Researcher: The target is a DUF493 domain-containing protein from Helicobacter, possibly just one domain of it: MQEIEGKPQIDYPTQWEYRIIGKDKKELEEIVKGIFPSSYTLKDGNTSHGGKFVSIVVSTEVASEEERNELFAKLKNHPHISMVL

The starting nanobody is: EVQLVESGGGVVQPGGSLRLSCAASGSVSSDNTRAWYRQAPGKQRELVALIDDADETFSADSVKGRFTISRVNAKDTVYLQMNSLRPEDTALYYCYMVEPRGIRVSHYWGQGTLVTVSS

Backbone model:
Amino acid sequence: MQEIEGKPQIDYPTQWEYRIIGKDKKELEEIVKGIFPSSYTLKDGNTSHGGKFVSIVVSTEVASEEERNELFAKLKNHPHISMVL
Amino acid sequence: EVQLVESGGGVVQPGGSLRLSCAASGSVSSDNTRAWYRQAPGKQRELVALIDDADETFSADSVKGRFTISRVNAKDTVYLQMNSLRPEDTALYYCYMVEPRGIRVSHYWGQGTLVTVSS
């Protein structure tokens, strides 16, 4: 079998999406502005946890696996981000 | 490496129920977030539900109250209990994992399991 799921091979540069969850949409947007170096796009995540949380989806071009992982870590370690996908 | 294997898809009548399973095999760290996505014909893949390493759950508004995600960490398995199914729920359902290990973050997809809701 040639095609298997799992961990896809990623050729860089590539567009990458992060879904982030927190308590306040404006605050999430400010956090993203502070973390992402240049151009990115935002869209509503359309998910909730009993109305107490919001989500947004951030899309940006990442130049390498290291940059993709670094952005994930900055988001995940931010005290006002509850979860990152 | 981790492999994700879905099961439980099938054909069901409107109003029926199905339970999807997603088993992770290989060396899985405890710091992982699991999710179900779905893709209907002609539509973009969308998040259905997610569960983090602390068992906090989030779900799409379109399935809230009808679908429940859960996990059993001893089996490295997540489930999606789907109740009150509608024709609009017809899609290929994929499980997904994001797994940080130190500075590395791995992303895994399953093959998908088909759910068809029709009379």

How does it sit?

Modeller: The structures and outcomes here are computed, not measured, and numbering is sequential along each chain. The nanobody's CDR2 covers the target's strand residues Ile21, Phe53 and Met83. Its CDR3 reaches the target's Trp16, helical Phe72 and loop residue Lys7, while CDR1 and the framework help surround the target's Leu85.

Researcher: What does Arg34→Met + Phe58→Asn + His107→Ile do to the nanobody?

Modeller: It is computed to be strongly unfavorable, with no reliable binding pose. Arg34 has no stable target contact, but Phe58 lies against the target's Ile21, Phe53 and Met83, and His107 against its Trp16. No single change can be blamed.

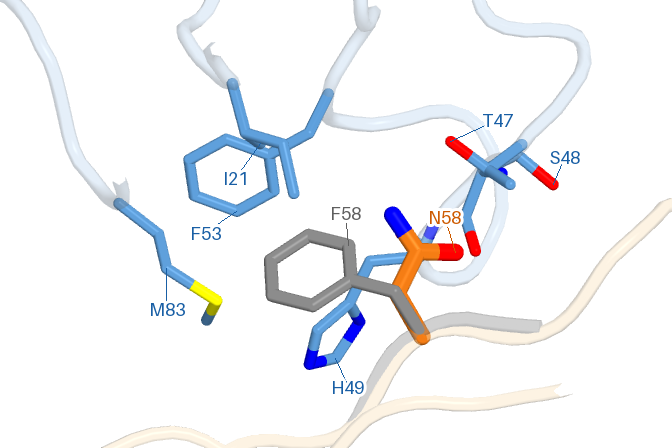
Phe58→Asn overlaid on the parent's pose near target Ile21, Phe53 and Met83, with the old side chain gray, the new orange and the target blue. Only one of the repeated predictions is pictured each time, with dashes for its possible hydrogen bonds; the discussion ignores those that don't recur across predictions.

Researcher: And Phe58→Asn + Tyr96→Phe + His107→Ile?

Modeller: Again the mutant is computed to be very unfavorable and cannot be placed confidently. CDR3's Tyr96, which loses its hydroxyl, only grazes the target's Leu85 beforehand. The two failures share two changes, but neither is tested alone.

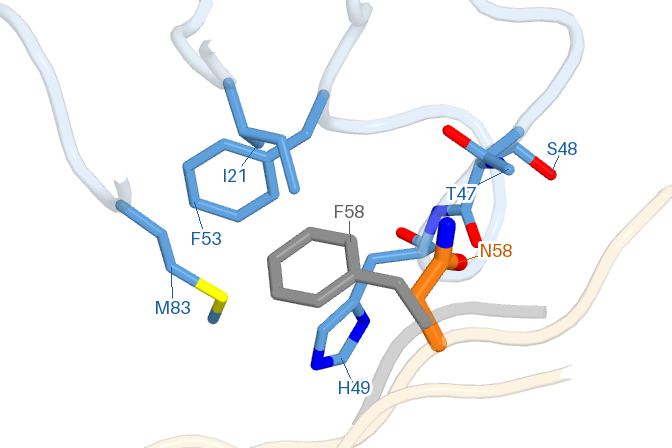
Phe58→Asn overlaid on the parent's pose near target Ile21, Ser48 and Phe53.

Researcher: What about Pro100→Val + Ser106→Asp in CDR3?

Modeller: This pair is computed to be favorable and gives the new parent sequence. Val100 keeps proline's contact with the target's Phe72 and adds Lys76. Asp106 forms a salt bridge with the target's Lys7, which serine only brushed. These gains may outweigh Asp106's proximity to the target's negative Glu65 and a lost backbone hydrogen bond from Val105.

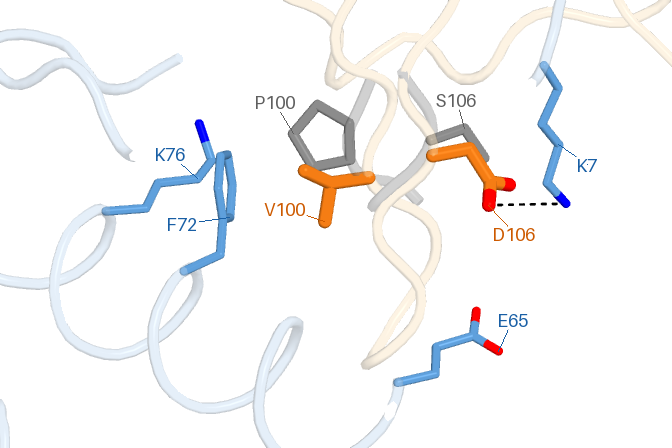
Pro100→Val and Ser106→Asp with target Lys7, Glu65, Phe72 and Lys76.

Researcher: Ile103→Pro + His107→Tyr, also in CDR3?

Modeller: That is computed to be neutral, so the parent sequence stays. Either residue at 103 just skims the target's Asn69. The larger Tyr107 keeps the target's Trp16 and reaches Arg68, without evident benefit.

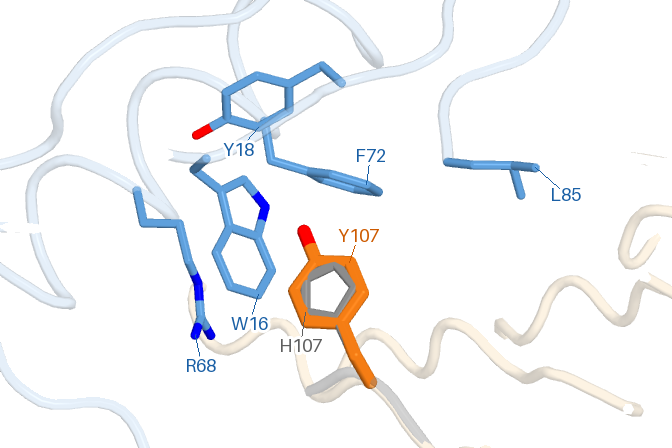
His107→Tyr with target Trp16 and Arg68.

Researcher: Suppose it is Asp52→Asn + Thr57→Ile + His107→Tyr.

Modeller: No real difference is predicted, and none is kept. In CDR2, Asn52 sits closer against the target's Met83, and Ile57 gains packing and a backbone hydrogen bond with its His49. Tyr107 again adds Arg68, but the nanobody's Ala60 leaves the target's Asn46.

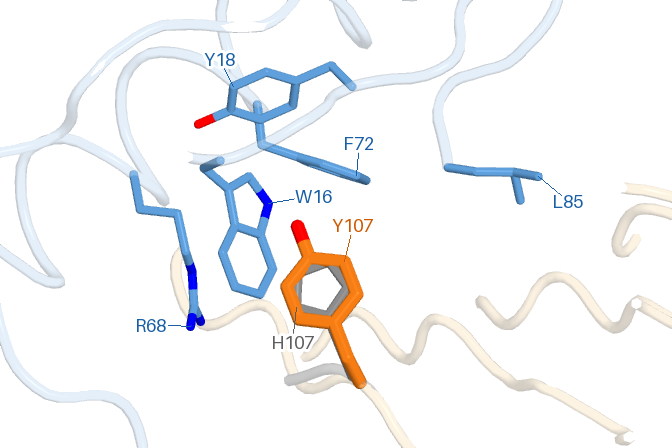
His107→Tyr beside target Trp16, Tyr18 and Arg68.

Researcher: How does Asp52→Asn + Glu56→Leu + Phe58→Asn fare in CDR2?

Modeller: It is computed to be favorable, and all three carry forward. Asn52 rests on the target's Met83, and Leu56 covers Phe53 and Met83, a greasy patch that should suit it better than charged glutamate. Asn58 gives up Phe53 but hydrogen-bonds to the target's Thr47 and Ser48 backbone, while the nanobody's Thr57 and Ser59 gain bonds to His49 and Ser48. Leucine may take over phenylalanine's packing, letting asparagine pair with the polar strand edge.

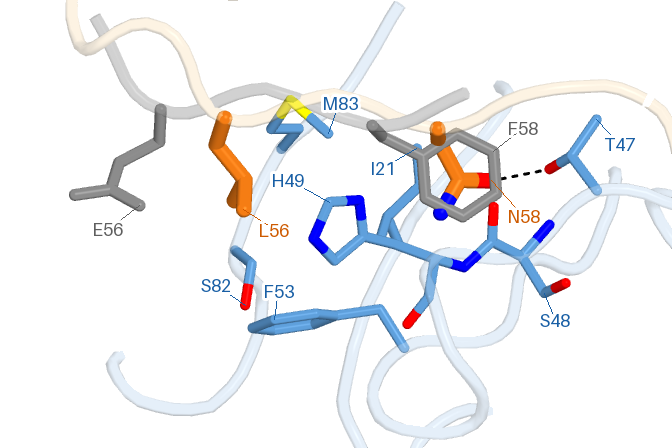
Phe58→Asn and Glu56→Leu with target Thr47, Ser48, Phe53 and Met83.

Researcher: Then Leu56→Gly + Thr57→Ile + Glu99→Asn?

Modeller: The computed result is about level, leaving the parent sequence in place. Gly56 loses most of the packing, Ile57 trades hydrogen bonds to the target's His49 for simple contact, and CDR3 position 99 stays off the target. The contacts don't explain why this costs so little.

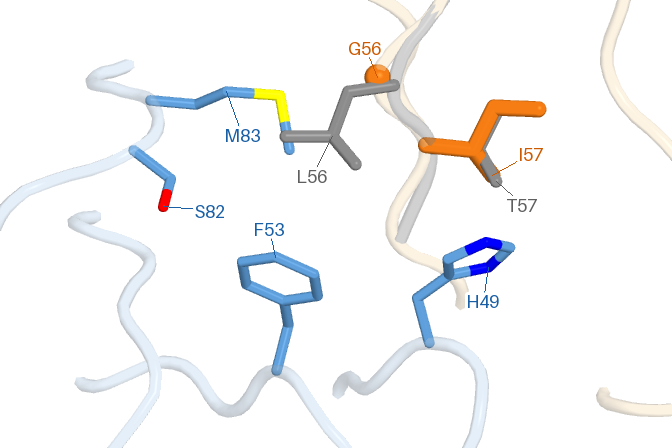
Thr57→Ile and Leu56→Gly with target His49, Phe53 and Met83.

Researcher: What happens with Leu50→Ala + Leu56→Gln + Tyr96→Phe?

Modeller: This too is computed to be neutral and is set aside. Both CDR2 changes loosen contact with the target's Met83, and Phe96 only grazes Leu85, where tyrosine now packs. Perhaps the nanobody's Thr33 compensates by reaching Met83, along with Asn52 bonding to the target's Ser82 backbone.

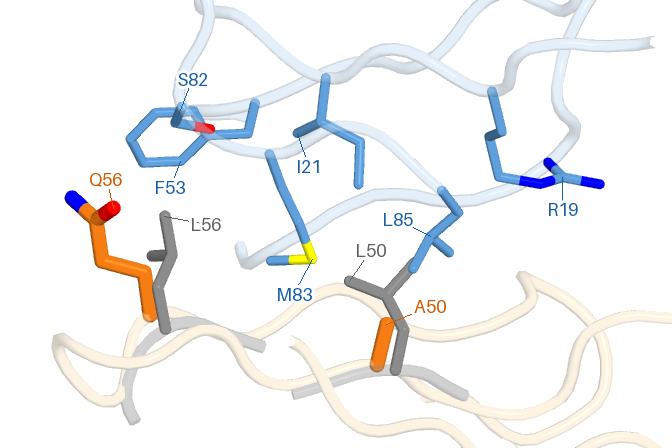
Leu50→Ala and Leu56→Gln with target Ile21, Phe53, Met83 and Leu85.

Researcher: And Asn52→Asp + Leu56→Ile + Glu99→Gln?

Modeller: The combination is computed to be unfavorable. Ile56 loses the target's Phe53, Thr57 drops a hydrogen bond to its His49, and Gln99 makes no lasting contact. Since glycine at 56 is tolerated, the charge Asp52 brings back beside the target's Met83 may matter more.

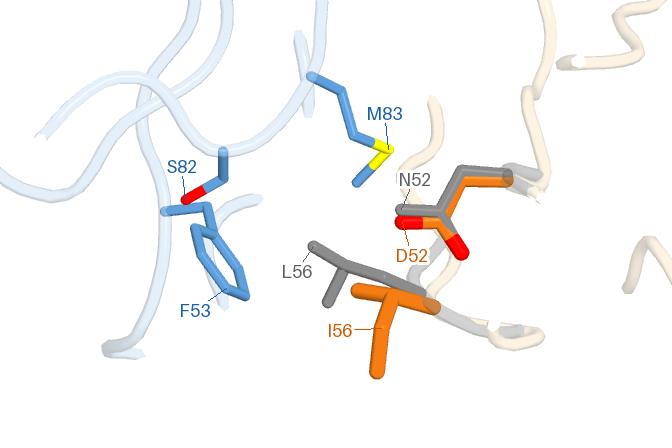
Leu56→Ile and Asn52→Asp with target Phe53, Ser82 and Met83.

Researcher: What of Ala54→Lys + Glu99→Asn + His107→Ile?

Modeller: Computed to be favorable, this mutant becomes the parent sequence. Ile107 adds the target's Pro8 to Trp16, a plausible fit for a nonpolar side chain, and the nanobody's Glu1 gains a salt bridge with Lys7. Positions 54 and 99 have no steady target contact, though they make the nanobody more positive, so the credit is uncertain. Both Ile107 and Asn58 appeared in the early failures, which suggests context matters.

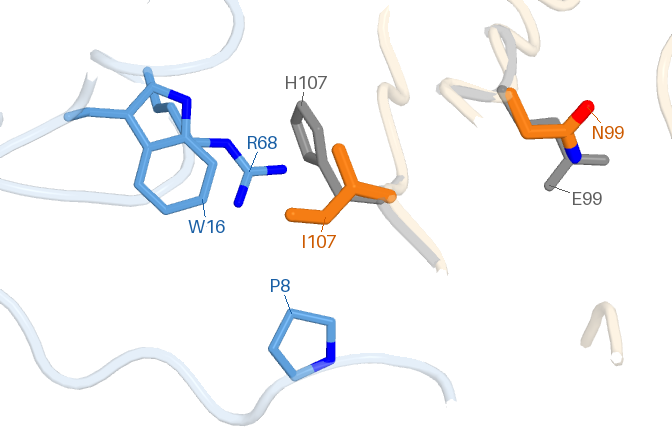
His107→Ile and Glu99→Asn with target Pro8, Trp16 and Arg68.

Researcher: How about Asp31→Asn + Thr57→Ser + Tyr96→Leu?

Modeller: That is computed to be heavily unfavorable, and no dependable pose emerges. It removes the charge behind CDR1 Asp31's salt bridge to the target's Lys76, trims the threonine bonded to His49, and takes the aromatic ring off Leu85. Any of these could contribute.

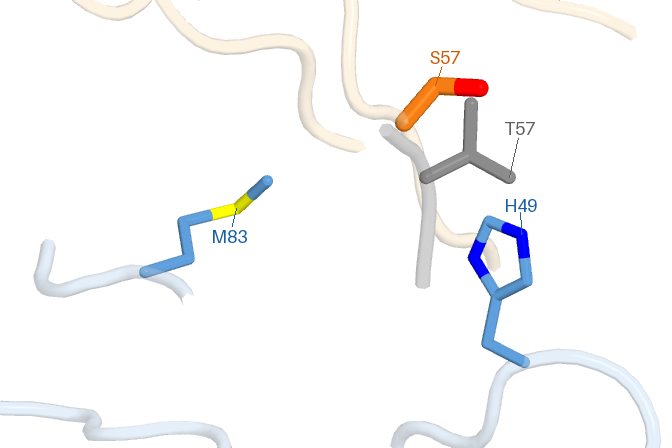
Thr57→Ser with target His49 and Met83.

Researcher: Leu50→His + Leu56→Phe + Ser59→Arg, all in CDR2?

Modeller: Together they are computed to be unfavorable. His50 and Phe56 both touch more of the target, including Ile21, but Arg59 loses serine's backbone pairing with the target's Ser48. Extra bulk apparently doesn't make up for a disturbed strand edge.

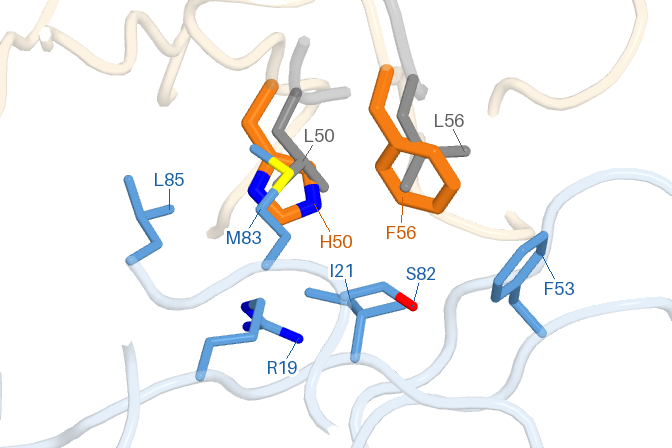
Leu56→Phe and Leu50→His with target Ile21, Phe53, Met83 and Leu85.

Researcher: What does Ala35→Leu + Ser59→Thr + Tyr108→Phe give?

Modeller: A mutant computed to be far less favorable, with its placement unresolved. In the parent sequence, CDR1's Ala35 lightly touches the target's Leu85, Ser59 pairs with Ser48, and CDR3's Tyr108 lies on Lys7. Crowding at 35 or 59 is possible but unproven.

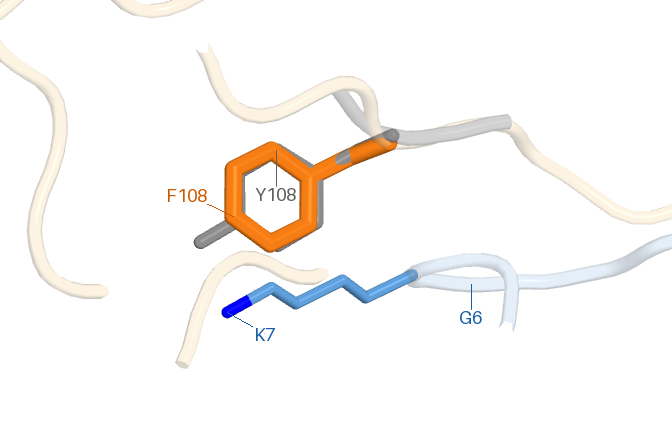
Tyr108→Phe overlaid on the parent's pose near target Gly6 and Lys7.

Researcher: And Ser59→Glu + Asp106→Tyr + Ile107→Thr?

Modeller: By a wide margin, it is computed to be unfavorable. Tyr106 cannot form the salt bridge to the target's Lys7, and the smaller Thr107 leaves Pro8 and nearly leaves Trp16. Glu59 bonds to the target's His49 instead of Ser48, and the nanobody's Trp109 loses its backbone bond to Gly6. Both ends of the interface seem to loosen.

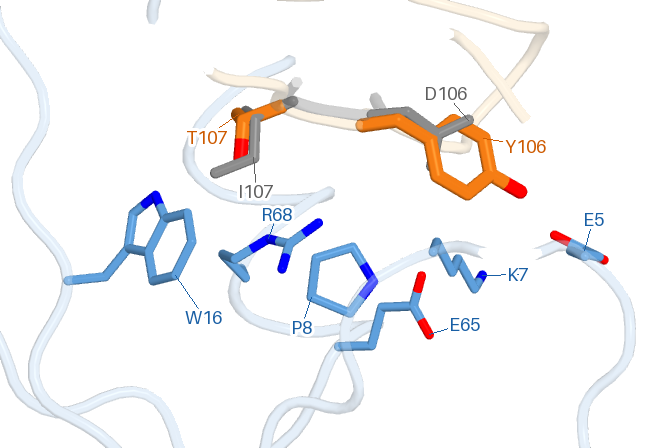
Asp106→Tyr and Ile107→Thr with target Lys7, Pro8, Trp16 and Glu65.

Researcher: What about Leu56→Met + Tyr96→Thr?

Modeller: The pair is computed to be strongly unfavorable. Met56 preserves leucine's contacts, whereas Thr96 no longer reaches the target's Leu85, making it the likelier cause. The nanobody's Glu1 and Ile107 also lose their holds on the target's Lys7 and Pro8.

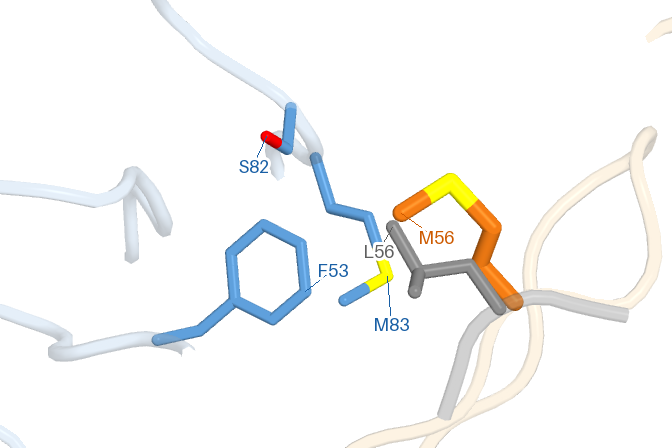
Leu56→Met with target Phe53, Ser82 and Met83.

Researcher: How does Thr33→Arg + Asn52→Arg + Tyr108→Asn compare?

Modeller: It is computed to be an even trade and isn't adopted. Arg33, Arg52 and Asn108 keep their predecessors' contacts and add hydrogen bonds to the target backbone at Val84, Ser82 and Lys7, respectively. Possibly offsetting that, Arg33 nears the target's positive Lys76, and Glu1's salt bridge disappears.

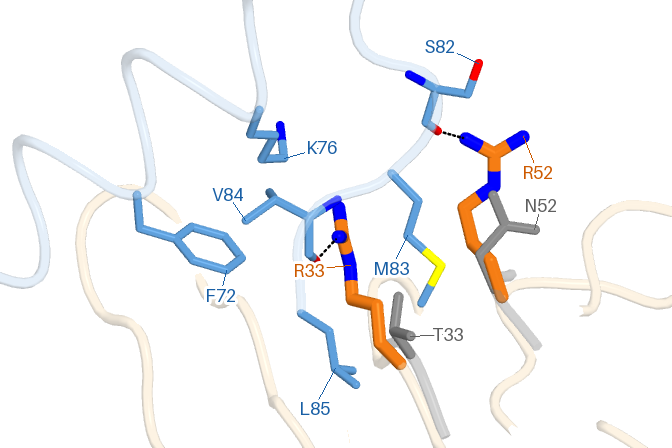
Thr33→Arg and Asn52→Arg with target Lys76, Ser82, Met83 and Val84.

Researcher: And Thr33→Met + Tyr96→His + Tyr108→Asp?

Modeller: This mutant is computed to be very unfavorable. Met33 leaves the target's Leu85 and His96 hardly touches it. Asp108 only skims the target's Lys7 despite their opposite charges, and Glu1's salt bridge is lost. Uncovering Leu85 may account for much of the drop.

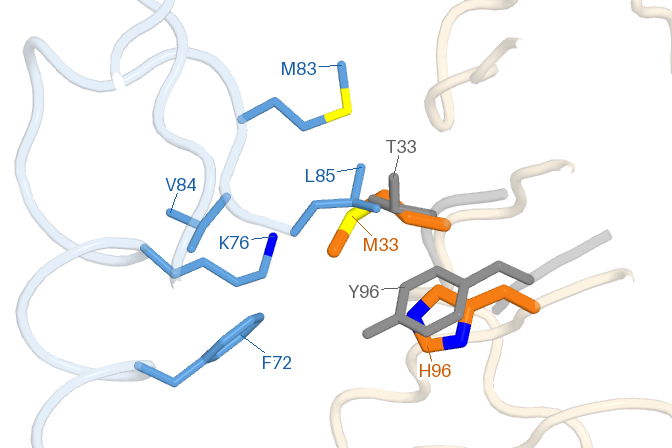
Thr33→Met and Tyr96→His with target Phe72, Val84 and Leu85.

Researcher: Which design is best overall?

Modeller: The one carrying Asp52→Asn + Ala54→Lys + Glu56→Leu + Phe58→Asn + Glu99→Asn + Pro100→Val + Ser106→Asp + His107→Ile. It is computed to be far more favorable than the start, with moderate confidence in its interface.

Its sequence is: EVQLVESGGGVVQPGGSLRLSCAASGSVSSDNTRAWYRQAPGKQRELVALINDKDLTNSADSVKGRFTISRVNAKDTVYLQMNSLRPEDTALYYCYMVNVRGIRVDIYWGQGTLVTVSS

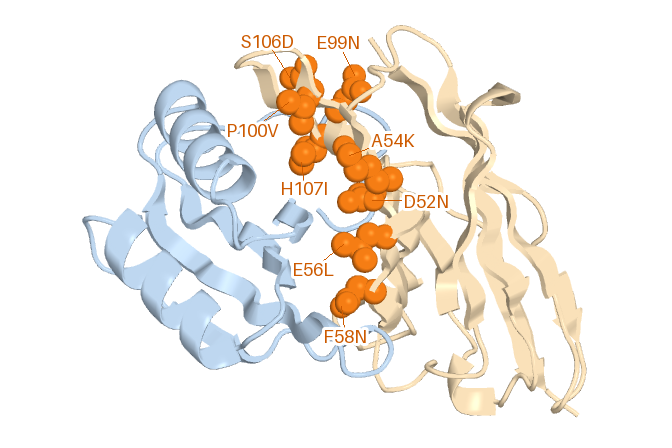
The final complex, with the target pale blue, the nanobody pale orange and changed side chains as orange spheres.

Researcher: So what does this target want from a binder?

Modeller: The changes come in groups, so single positions remain inferences. The predictions favor nonpolar cover for the target's Leu85, Phe72 and Pro8–Trp16 patch, supplied by the nanobody's Tyr96, Val98, Val100 and Ile107. Leucine at 56 suits the target's Phe53 and Met83, though that position tolerates variety. Along the target's Thr47–His49 edge, they favor small hydrogen-bonding residues, notably Asn58 and Ser59. Aspartates at 106 and 31 complement the target's Lys7 and Lys76.

They disfavor bringing aspartate back at 52, replacing Ser59, or giving 96 anything tried other than tyrosine or, in one setting, phenylalanine. Extra contacts alone bring no reliable predicted gain.